# A VHH on the Helical Face of a DUF1617 Family Protein

The target is a DUF1617 family protein from Bacillaceae, and the binder is a nanobody (VHH), numbered sequentially along the chain shown.

Target sequence: MIVKIENKYLEQAIDLLFHLSLKGKKSRHRTKLIRKMSERLQEVDEQRVELAKEHAKKDEDGEPVKIDGGKRFDIEDQEAFNHDLKELYEEQLVLDGGDNQGMLKTIRDVLLNCDKEFSGQEAAVYDYLCDQFEGGEA

Starting nanobody: QVQLQESGGGLVQPGGSLRLSCIASGRTLITYVIGWFRQVPGKERTFVSGINWFLGTTYYVNSVKGRFTISRDRAKNTVYLQMNSLKPEDTAVYYCAAERFLSGEPYWGQGTQVTVSS

Here is the predicted structure of the unmutated complex.
């Protein structure tokens, strides 16, 4: 069983999974999945910072120029940066069967048998997760 | 939305210590990095320290590494900044901030004054 989740959905997926009322093995496996997603989300943020440094204007010493209290980089070509950022956000977290098989099966069953009602963006995220856990490659 | 309330600022001599607190309310913090920025009058806010709420990963600007320690209490929805070995250049208004990774929109507290003076 292989589950693939685009980076851009990780934050909303974590929110959705966190608010499911689960106990026992289902709760433990949900927490394990959230941890893997959270670790990936942190990695993606680090990669975004590196992309921003690559696209930043450089000072006389060749260092990236910072703005907004050092929180952001002064981007030279915003369109080029947005293109690379879009690619990063569309890359997928790949969860394979190996040591994850029990967790993936448990969470698939949780999602497909979920009786919680979702609306709006939460429903879209729920539908996406169901599609990804049903074994479709996207 | 997230509401942030800082406390713990004050006047302290060089070499002294203060502990800042930031209480967060309004929503779950599981996908947030919460931390501290500081501002000297006439200058922009600059990053000091942050903590990934769920994972516990900590971040520090180089000038405070080894002197400041950030931590969180998940039961109280509170982030602490323990500031040791304080120097006059640490004098600033300290702001608590909360950011979601993908949304990029920060929430800010009202600020607390820290003054390090002889």
């Amino acid at each position: 069983m292989i589950v693939k989740i685009e980076n851009k959905y990780l934050e909303q997926a974590i929110d959705l999974l966190f608010h499911l009322s689960l106990k026992g093995k289902k709760s433990r496996h949900r927490t394990k999945l959230i941890r893997k997603m959270s670790e990936r989300l942190q990695e993606v943020d680090e990669q975004r910072v590196e992309l921003a440094k690559e696209h930043a204007k450089k000072d006389e010493d060749g260092e990236p120029v910072k703005i907004d209290g050092g929180k952001r980089f002064d981007i030279e070509d915003q369109e080029a940066f947005n293109h690379d950022l879009k690619e990063l956000y569309e890359e997928q977290l790949v969860l394979d069967g190996g040591d994850n098989q029990g967790m993936l099966k448990t969470i698939r069953d949780v999602l497909l048998n979920c009786d919680k009602e979702f609306s709006g963006q939460e429903a879209a995220v729920y539908d996406y997760l169901c599609d990804q856990f049903e074994g479709g490659e996207a | 939305q997230v509401q942030l309330q800082e406390s713990g600022g004050g006047l302290v001599q060089p070499g002294g210590s203060l502990r800042l607190s930031c209480i967060a309310s309004g929503r779950t913090l599981i996908t947030y990095v919460i931390g501290w920025f500081r501002q000297v009058p006439g200058k922009e806010r600059t990053f000091v320290s942050g903590i990934n709420w769920f994972l516990g990963t900590t971040y520090y600007v180089n000038s405070v590494k080894g002197r400041f320690t950030i931590s969180r209490d998940r039961a109280k929805n509170t982030v602490y900044l323990q500031m040791n070995s304080l120097k006059p250049e640490d004098t600033a208004v300290y702001y608590c901030a909360a950011e979601r990774f993908l949304s990029g929109e920060p929430y800010w507290g009202q600020g607390t004054q820290v003054t390090v003076s002889s």

Every structure here is modelled, and every effect was obtained by comparing the interface scores that a structure prediction model gives to two designs; nothing was measured.

## CDR1 and CDR2 over the target helices

The first design carries one mutation in CDR1, isoleucine 30 to leucine. It is predicted to destabilize the complex, so the starting nanobody remains the running best. Ile30 sits against target residues Ile14 and Phe18, and Leu30 touches the same two. The contacts therefore do not account for the loss. The two side chains are equal in size and differ only in branching, so a subtle difference in fit is the most that can be inferred.

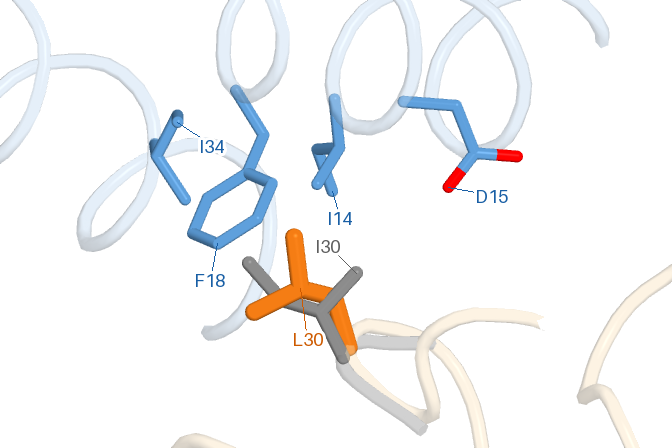
Close-up of isoleucine 30 to leucine, old side chain gray and new one orange, with target residues Ile14, Asp15, Phe18 and Ile34 in blue. Throughout, dashed lines are the polar contacts of just the one model drawn; some don't hold up in repeat predictions, and the text doesn't count them.

The next design changes threonine 57 to leucine, in CDR2. The mutation is predicted to strongly destabilize the complex and is not kept. In the running best, Thr57 hydrogen-bonds to the target's Gln42 and rests against it. Leu57 keeps only a marginal contact there. Nearby, the binder's Leu55 also loses Gln42, while Phe101 gains it. Leucine is bulkier than threonine and cannot form the side-chain hydrogen bond, which probably makes it a poor partner for a polar glutamine.

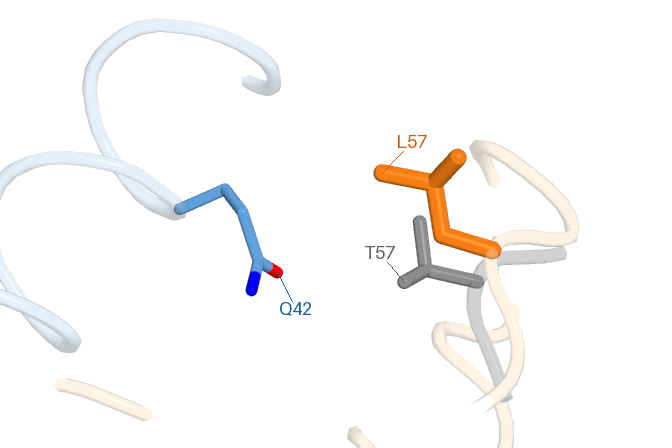
Close-up of threonine 57 to leucine beside target residue Gln42.

Threonine 57 to glutamine places a polar side chain at the same position. This too is predicted to strongly destabilize the complex, and Thr57 stays. Although Gln57 could in principle hydrogen-bond, the model shows it making little contact with Gln42. Elsewhere, the binder's Arg100 loses its salt bridge with target Asp15, and Leu102 moves off Lys8. Polarity alone evidently does not replace threonine here; the greater length of glutamine may be the difficulty.

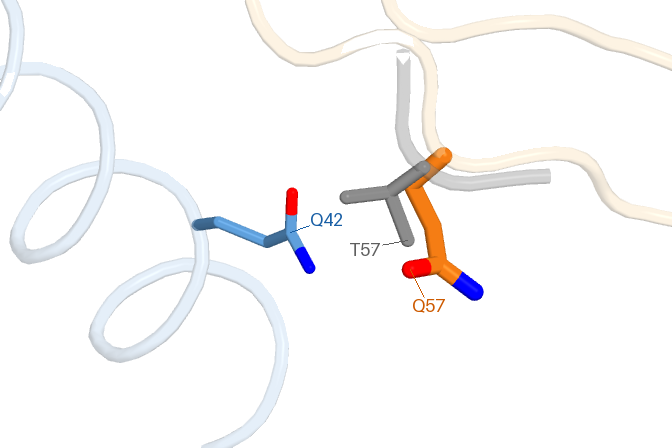
Close-up of threonine 57 to glutamine beside target residue Gln42.

## The tip of CDR3

Attention moves to CDR3 with leucine 102 to phenylalanine. The design is predicted to strongly destabilize the complex, leaving the running best unchanged. Leu102 nestles among target residues Lys8, Glu11, Leu41 and Tyr89, and its backbone hydrogen-bonds to Glu11. The model does not place Phe102 reliably, so no replacement contacts can be read. A plausible reason is that the larger, rigid aromatic ring does not suit the space leucine occupies.

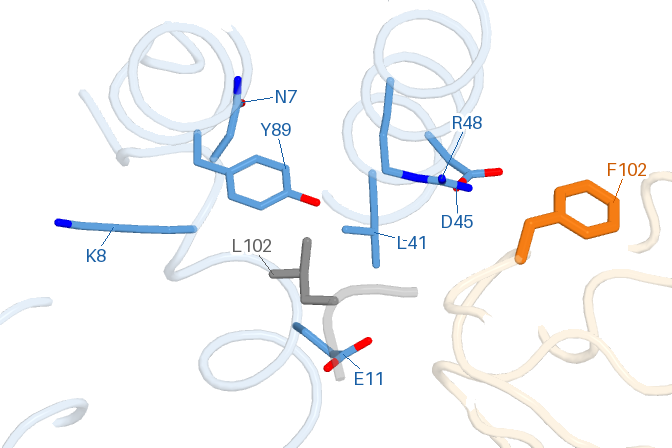
Phenylalanine 102 laid onto the earlier design's pose, with target residues Asn7, Lys8, Glu11, Leu41, Asp45, Arg48 and Tyr89.

Two neighbouring mutations then come together: arginine 100 to tyrosine and phenylalanine 101 to tyrosine. The pair is predicted to strongly destabilize the complex and is dropped. Arg100 forms salt bridges with target Glu11 and Asp15, while Phe101 packs against Leu41 and Asp45 and its backbone hydrogen-bonds to Glu11. Neither tyrosine is placed with confidence. Removing a positive charge that faces two acidic residues is a likely cost, but the design cannot show how much each mutation contributes.

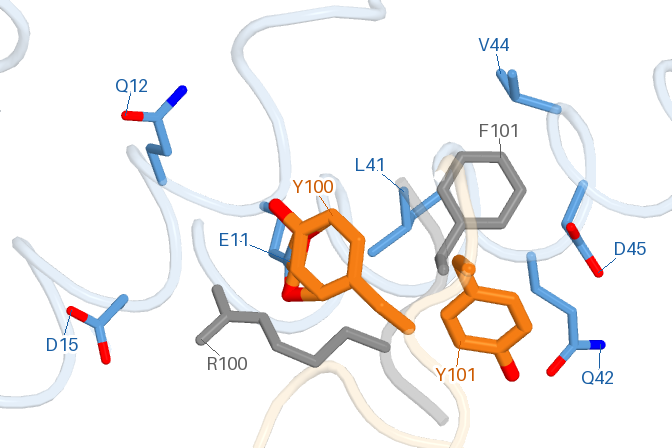
Close-up of arginine 100 to tyrosine and phenylalanine 101 to tyrosine, with target residues Glu11, Asp15, Leu41 and Asp45 among those drawn.

Leucine 102 to methionine returns to the neighbouring position. The predicted stability of the complex is essentially unchanged, and without a gain the mutation is not carried forward. Met102 still packs on target Lys8, Leu41 and Tyr89, but the contacts with Glu11, including the backbone hydrogen bond, are gone. Methionine is nonpolar, flexible and close to leucine in size, which may be why it is tolerated.

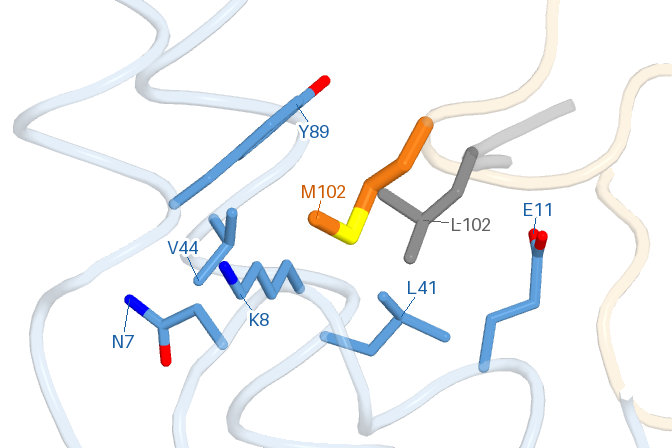
Close-up of leucine 102 to methionine, with target residues Asn7, Lys8, Glu11, Leu41, Val44 and Tyr89.

## CDR2 beside CDR3

In CDR2, leucine 55 to isoleucine shifts only the branch point of the side chain. Even so, it is predicted to strongly destabilize the complex, and Leu55 is retained. Leu55 lies against target Ser38, Glu39 and Gln42; Ile55 keeps the first two and loses Gln42. The binder's Arg100 also gives up its packing on Glu11 and its salt bridges with Glu11 and Asp15. Isoleucine's different shape may be enough to disturb this closely packed region.

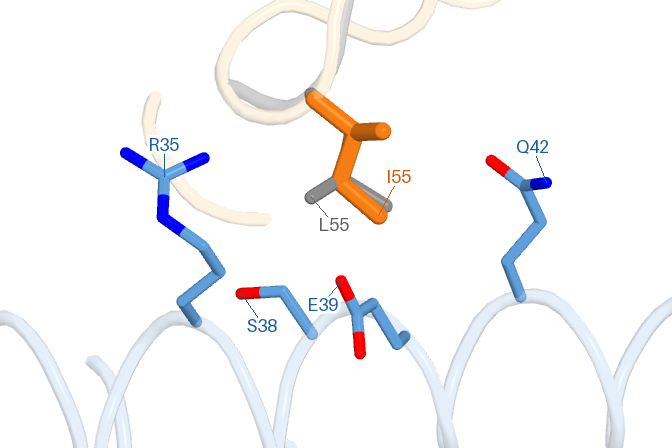
Close-up of leucine 55 to isoleucine, with target residues Arg35, Ser38, Glu39 and Gln42.

The following design joins leucine 55 to asparagine with phenylalanine 101 to valine. It is predicted to strongly destabilize the complex and is set aside. Before the change, Leu55 covers Ser38, Glu39 and Gln42, and Phe101 covers Leu41 and Asp45. Neither new side chain has a reliable position in the model. Both mutations remove nonpolar bulk, which may weaken packing, though their effects cannot be separated.

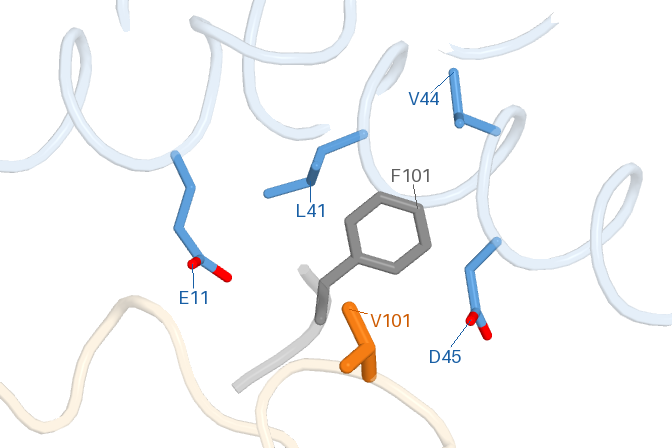
Valine 101 laid onto the earlier design's pose, with target residues Glu11, Leu41, Val44 and Asp45.

Another CDR2 pair consists of tryptophan 53 to phenylalanine and phenylalanine 54 to leucine. The complex is again predicted to be strongly destabilized, and neither mutation is kept. Trp53 has no steady contact with the target, whereas Phe54 packs on Ile34, Arg35 and Ser38. Both replacements are poorly resolved by the model. Loss of the aromatic ring at position 54 could matter, since that residue touches the target, but a contribution from position 53 cannot be excluded.

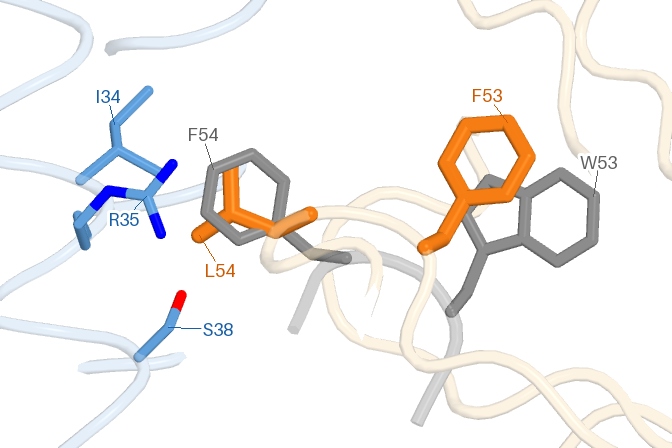
Close-up of tryptophan 53 to phenylalanine and phenylalanine 54 to leucine, with target residues Ile34, Arg35 and Ser38.

## The end of CDR3 and the outer part of CDR2

Proline 106 to leucine lies near the end of CDR3. It is predicted to stabilize the complex, and the design carrying it becomes the running best. Neither Pro106 nor Leu106 has a steady contact with the target, so any benefit must be indirect. The one recorded gain is a hydrogen bond from the backbone of the binder's Ser103 to target Glu11. Leucine lacks proline's ring constraint on the backbone, and this may let the loop settle differently.

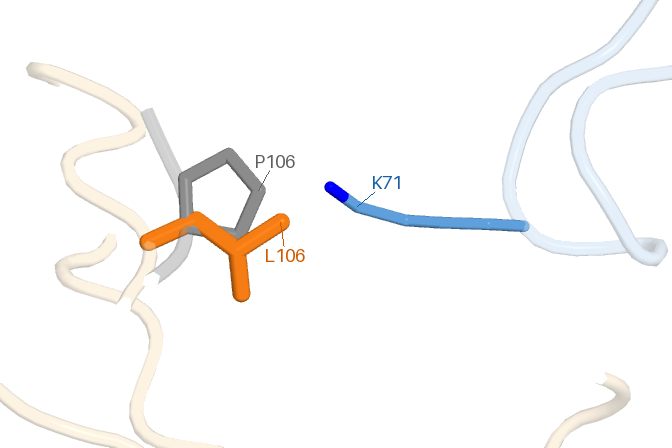
Close-up of proline 106 to leucine, with target residue Lys71.

With Leu106 in place, phenylalanine 54 to tyrosine is introduced in CDR2. The complex is predicted to be about as stable as before, so Phe54 stays. Tyr54 keeps all the packing of its predecessor, on target Ile34, Arg35 and Ser38, although Phe101 loses its backbone hydrogen bond to Glu11. Tyrosine preserves the aromatic ring and adds a hydroxyl, a small change that this spot appears to accept.

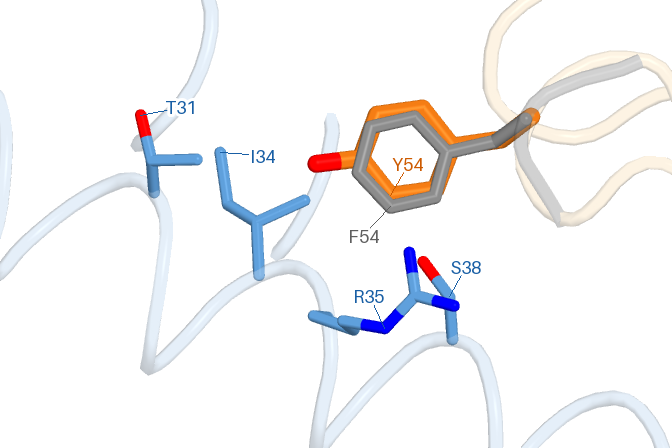
Close-up of phenylalanine 54 to tyrosine, with target residues Thr31, Ile34, Arg35 and Ser38.

Threonine 57 to glutamine is then repeated in the Leu106 background. It is predicted to destabilize the complex, less severely than in the starting nanobody, and is not adopted. Thr57's hydrogen bond and packing on target Gln42 once more give way to a marginal contact. The same inference holds: the longer side chain seems to lose the compact fit of threonine.

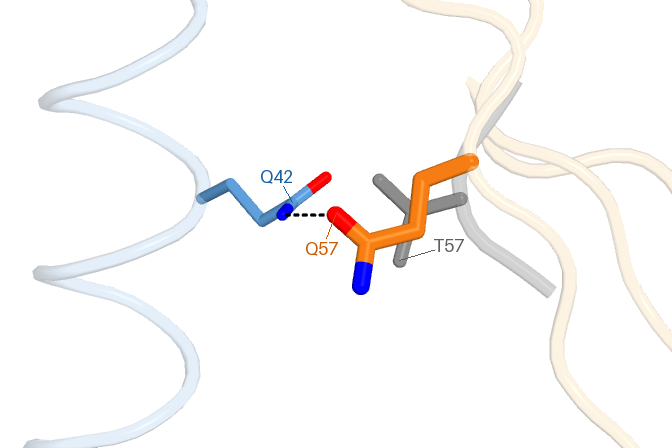
Close-up of threonine 57 to glutamine in the Leu106 background, beside target residue Gln42.

## Between CDR1 and CDR3

The next design combines valine 33 to isoleucine in CDR1 with phenylalanine 101 to leucine in CDR3. Together they are predicted to stabilize the complex, and both join Leu106 in the new running best. Val33 has no steady target contact, and Ile33 only grazes Asp45. Leu101 keeps the packing on Leu41 and Asp45 but loses the backbone hydrogen bond to Glu11.

The surroundings rearrange. Thr31 gains a hydrogen bond to Glu11 and packing on Leu41, and Tyr59 gains a hydrogen bond to Glu46. In exchange, Arg100 loses its salt bridge with Asp15, and Leu102 loses its contacts with Glu11. Leucine's smaller nonpolar side chain evidently still serves at position 101, but the gain belongs to the pair.

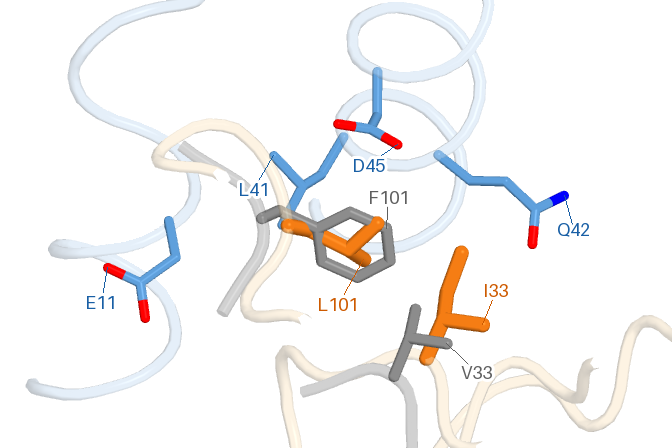
Close-up of valine 33 to isoleucine and phenylalanine 101 to leucine, with target residues Glu11, Leu41, Gln42 and Asp45.

Threonine 57 to glutamate tests a charged side chain against Gln42. The mutation is predicted to strongly destabilize the complex and is rejected. Glu57 retains the hydrogen bond to Gln42 but not the packing, and the binder's Tyr59 loses its hydrogen bond to Glu46. Holding the hydrogen bond is thus not sufficient; like leucine and glutamine, glutamate is larger than threonine.

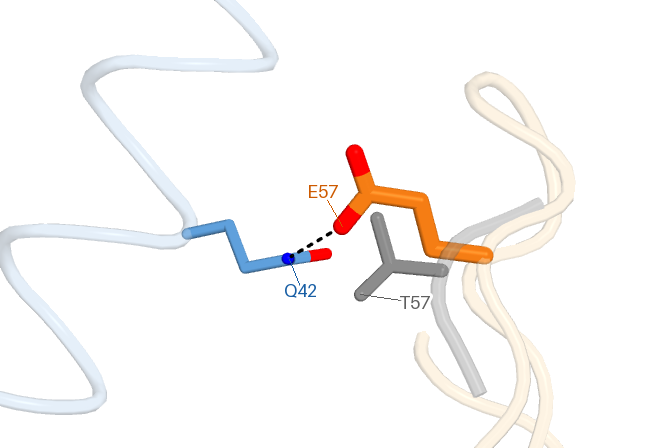
Close-up of threonine 57 to glutamate beside target residue Gln42.

Isoleucine 30 to asparagine swaps a nonpolar CDR1 side chain for a polar one. It is predicted to stabilize the complex, and Asn30 is carried forward. Ile30 packs on target Ile14 and Phe18; Asn30 keeps only Phe18. In CDR3, the backbones of Leu101 and Leu102 gain hydrogen bonds to Arg48, and Leu102 packs on Glu11 again. Against this, Thr31 loses its hydrogen bond to Glu11, Tyr59 its hydrogen bond to Glu46, and Leu102 its packing on Lys8. Greasy bulk at position 30 therefore seems dispensable, and the new CDR3 contacts may offset what is lost.

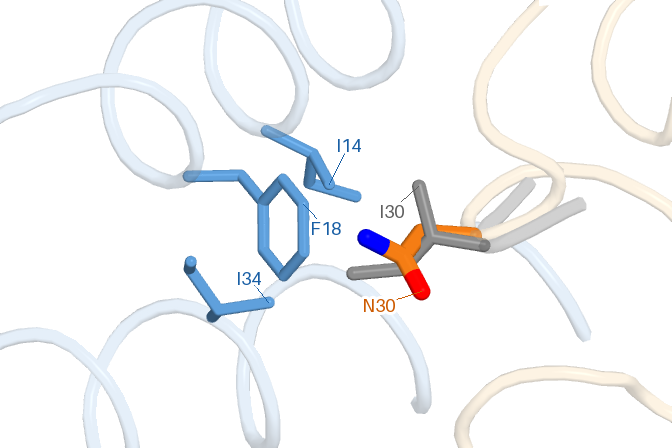
Close-up of isoleucine 30 to asparagine, with target residues Ile14, Phe18 and Ile34.

## Around Leu41 and Tyr89

Leucine 102 to tryptophan puts a large aromatic side chain at the tip of CDR3. It is predicted to destabilize the complex, so Leu102 remains. Trp102 still packs on target Glu11 and Leu41, keeps its backbone hydrogen bond to Tyr89, and adds a side-chain hydrogen bond to the backbone of Lys8. It loses the packing on Tyr89 and the backbone hydrogen bond to Arg48. In CDR2, Leu55 and Thr57 both lose Gln42. Tryptophan's bulk may be what displaces these contacts.

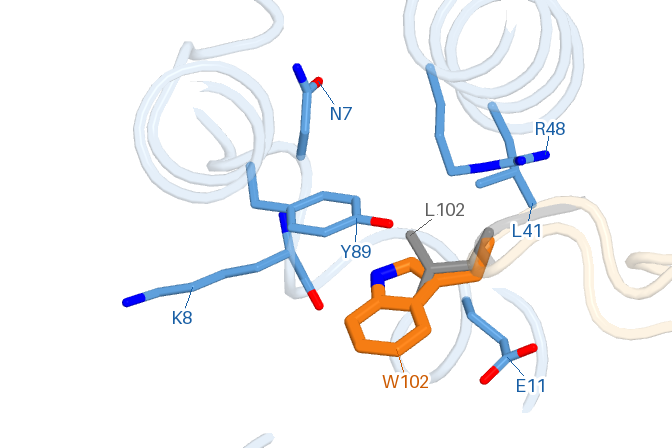
Close-up of leucine 102 to tryptophan, with target residues Asn7, Lys8, Glu11, Leu41, Arg48 and Tyr89.

The next design pairs leucine 55 to isoleucine with leucine 102 to phenylalanine. The two are predicted to strongly destabilize the complex, and neither is kept. Phe102 makes ample contact, packing on target Lys8, Leu41, Val44 and Tyr89, with backbone hydrogen bonds to Asp45 and Arg48. Thr31 also regains its hydrogen bond to Glu11. However, Ile55 loses Arg35 and Gln42, Thr57 loses Gln42 altogether, and Thr28 loses Phe18. The shapes of both new side chains may be at fault, and the design does not apportion the loss.

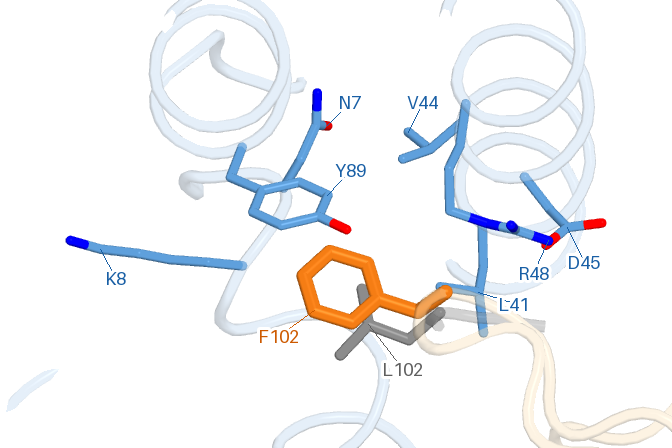
Close-up of leucine 102 to phenylalanine, with target residues Lys8, Leu41, Val44, Asp45, Arg48 and Tyr89 among those drawn.

The overall best is therefore the design with Asn30, Ile33, Leu101 and Leu106, predicted to be far more stable in complex than the starting nanobody.

Best design: QVQLQESGGGLVQPGGSLRLSCIASGRTLNTYIIGWFRQVPGKERTFVSGINWFLGTTYYVNSVKGRFTISRDRAKNTVYLQMNSLKPEDTAVYYCAAERLLSGELYWGQGTQVTVSS

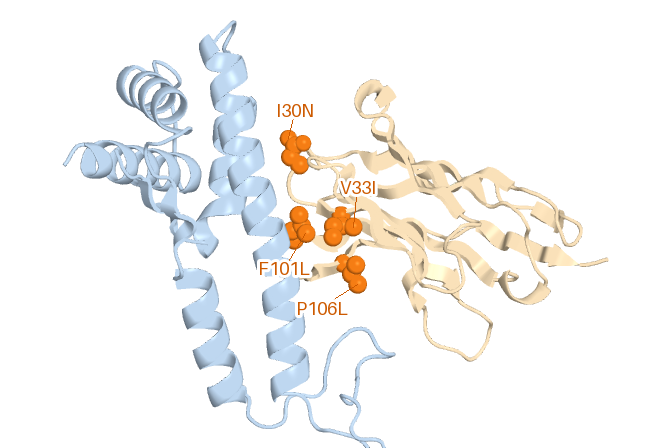
The whole final complex, target pale blue and binder pale orange, with the side chains that differ from the start shown as orange spheres.

## What this surface asks of a binder

The predictions favor a compact threonine at position 57, packed and hydrogen-bonded to Gln42; leucine, glutamine and glutamate all fare worse. Next to it, position 55 favors leucine, which reaches Arg35, Ser38, Glu39 and Gln42. Isoleucine alone is strongly disfavored, and asparagine fails only in a pair. Position 54 accepts phenylalanine or tyrosine against Ile34 and Arg35, while the case against leucine is clouded by the accompanying change at 53.

In CDR3, position 102 calls for a flexible, nonpolar side chain of moderate size near Leu41 and Tyr89. Leucine and methionine suit it, and phenylalanine and tryptophan are best avoided. Leucine at 101 packs on Leu41 and Asp45, though its benefit was seen only together with Ile33. Arginine at 100 offers a positive charge to Glu11; its replacement was tried only alongside a change at 101, so its importance is likely rather than shown.

In CDR1, position 30 favors asparagine over isoleucine, with leucine poorer than isoleucine, so added greasy bulk is not the need there. Finally, Leu106 is a reminder that a residue without target contact can still matter, by a route these contacts only partly explain.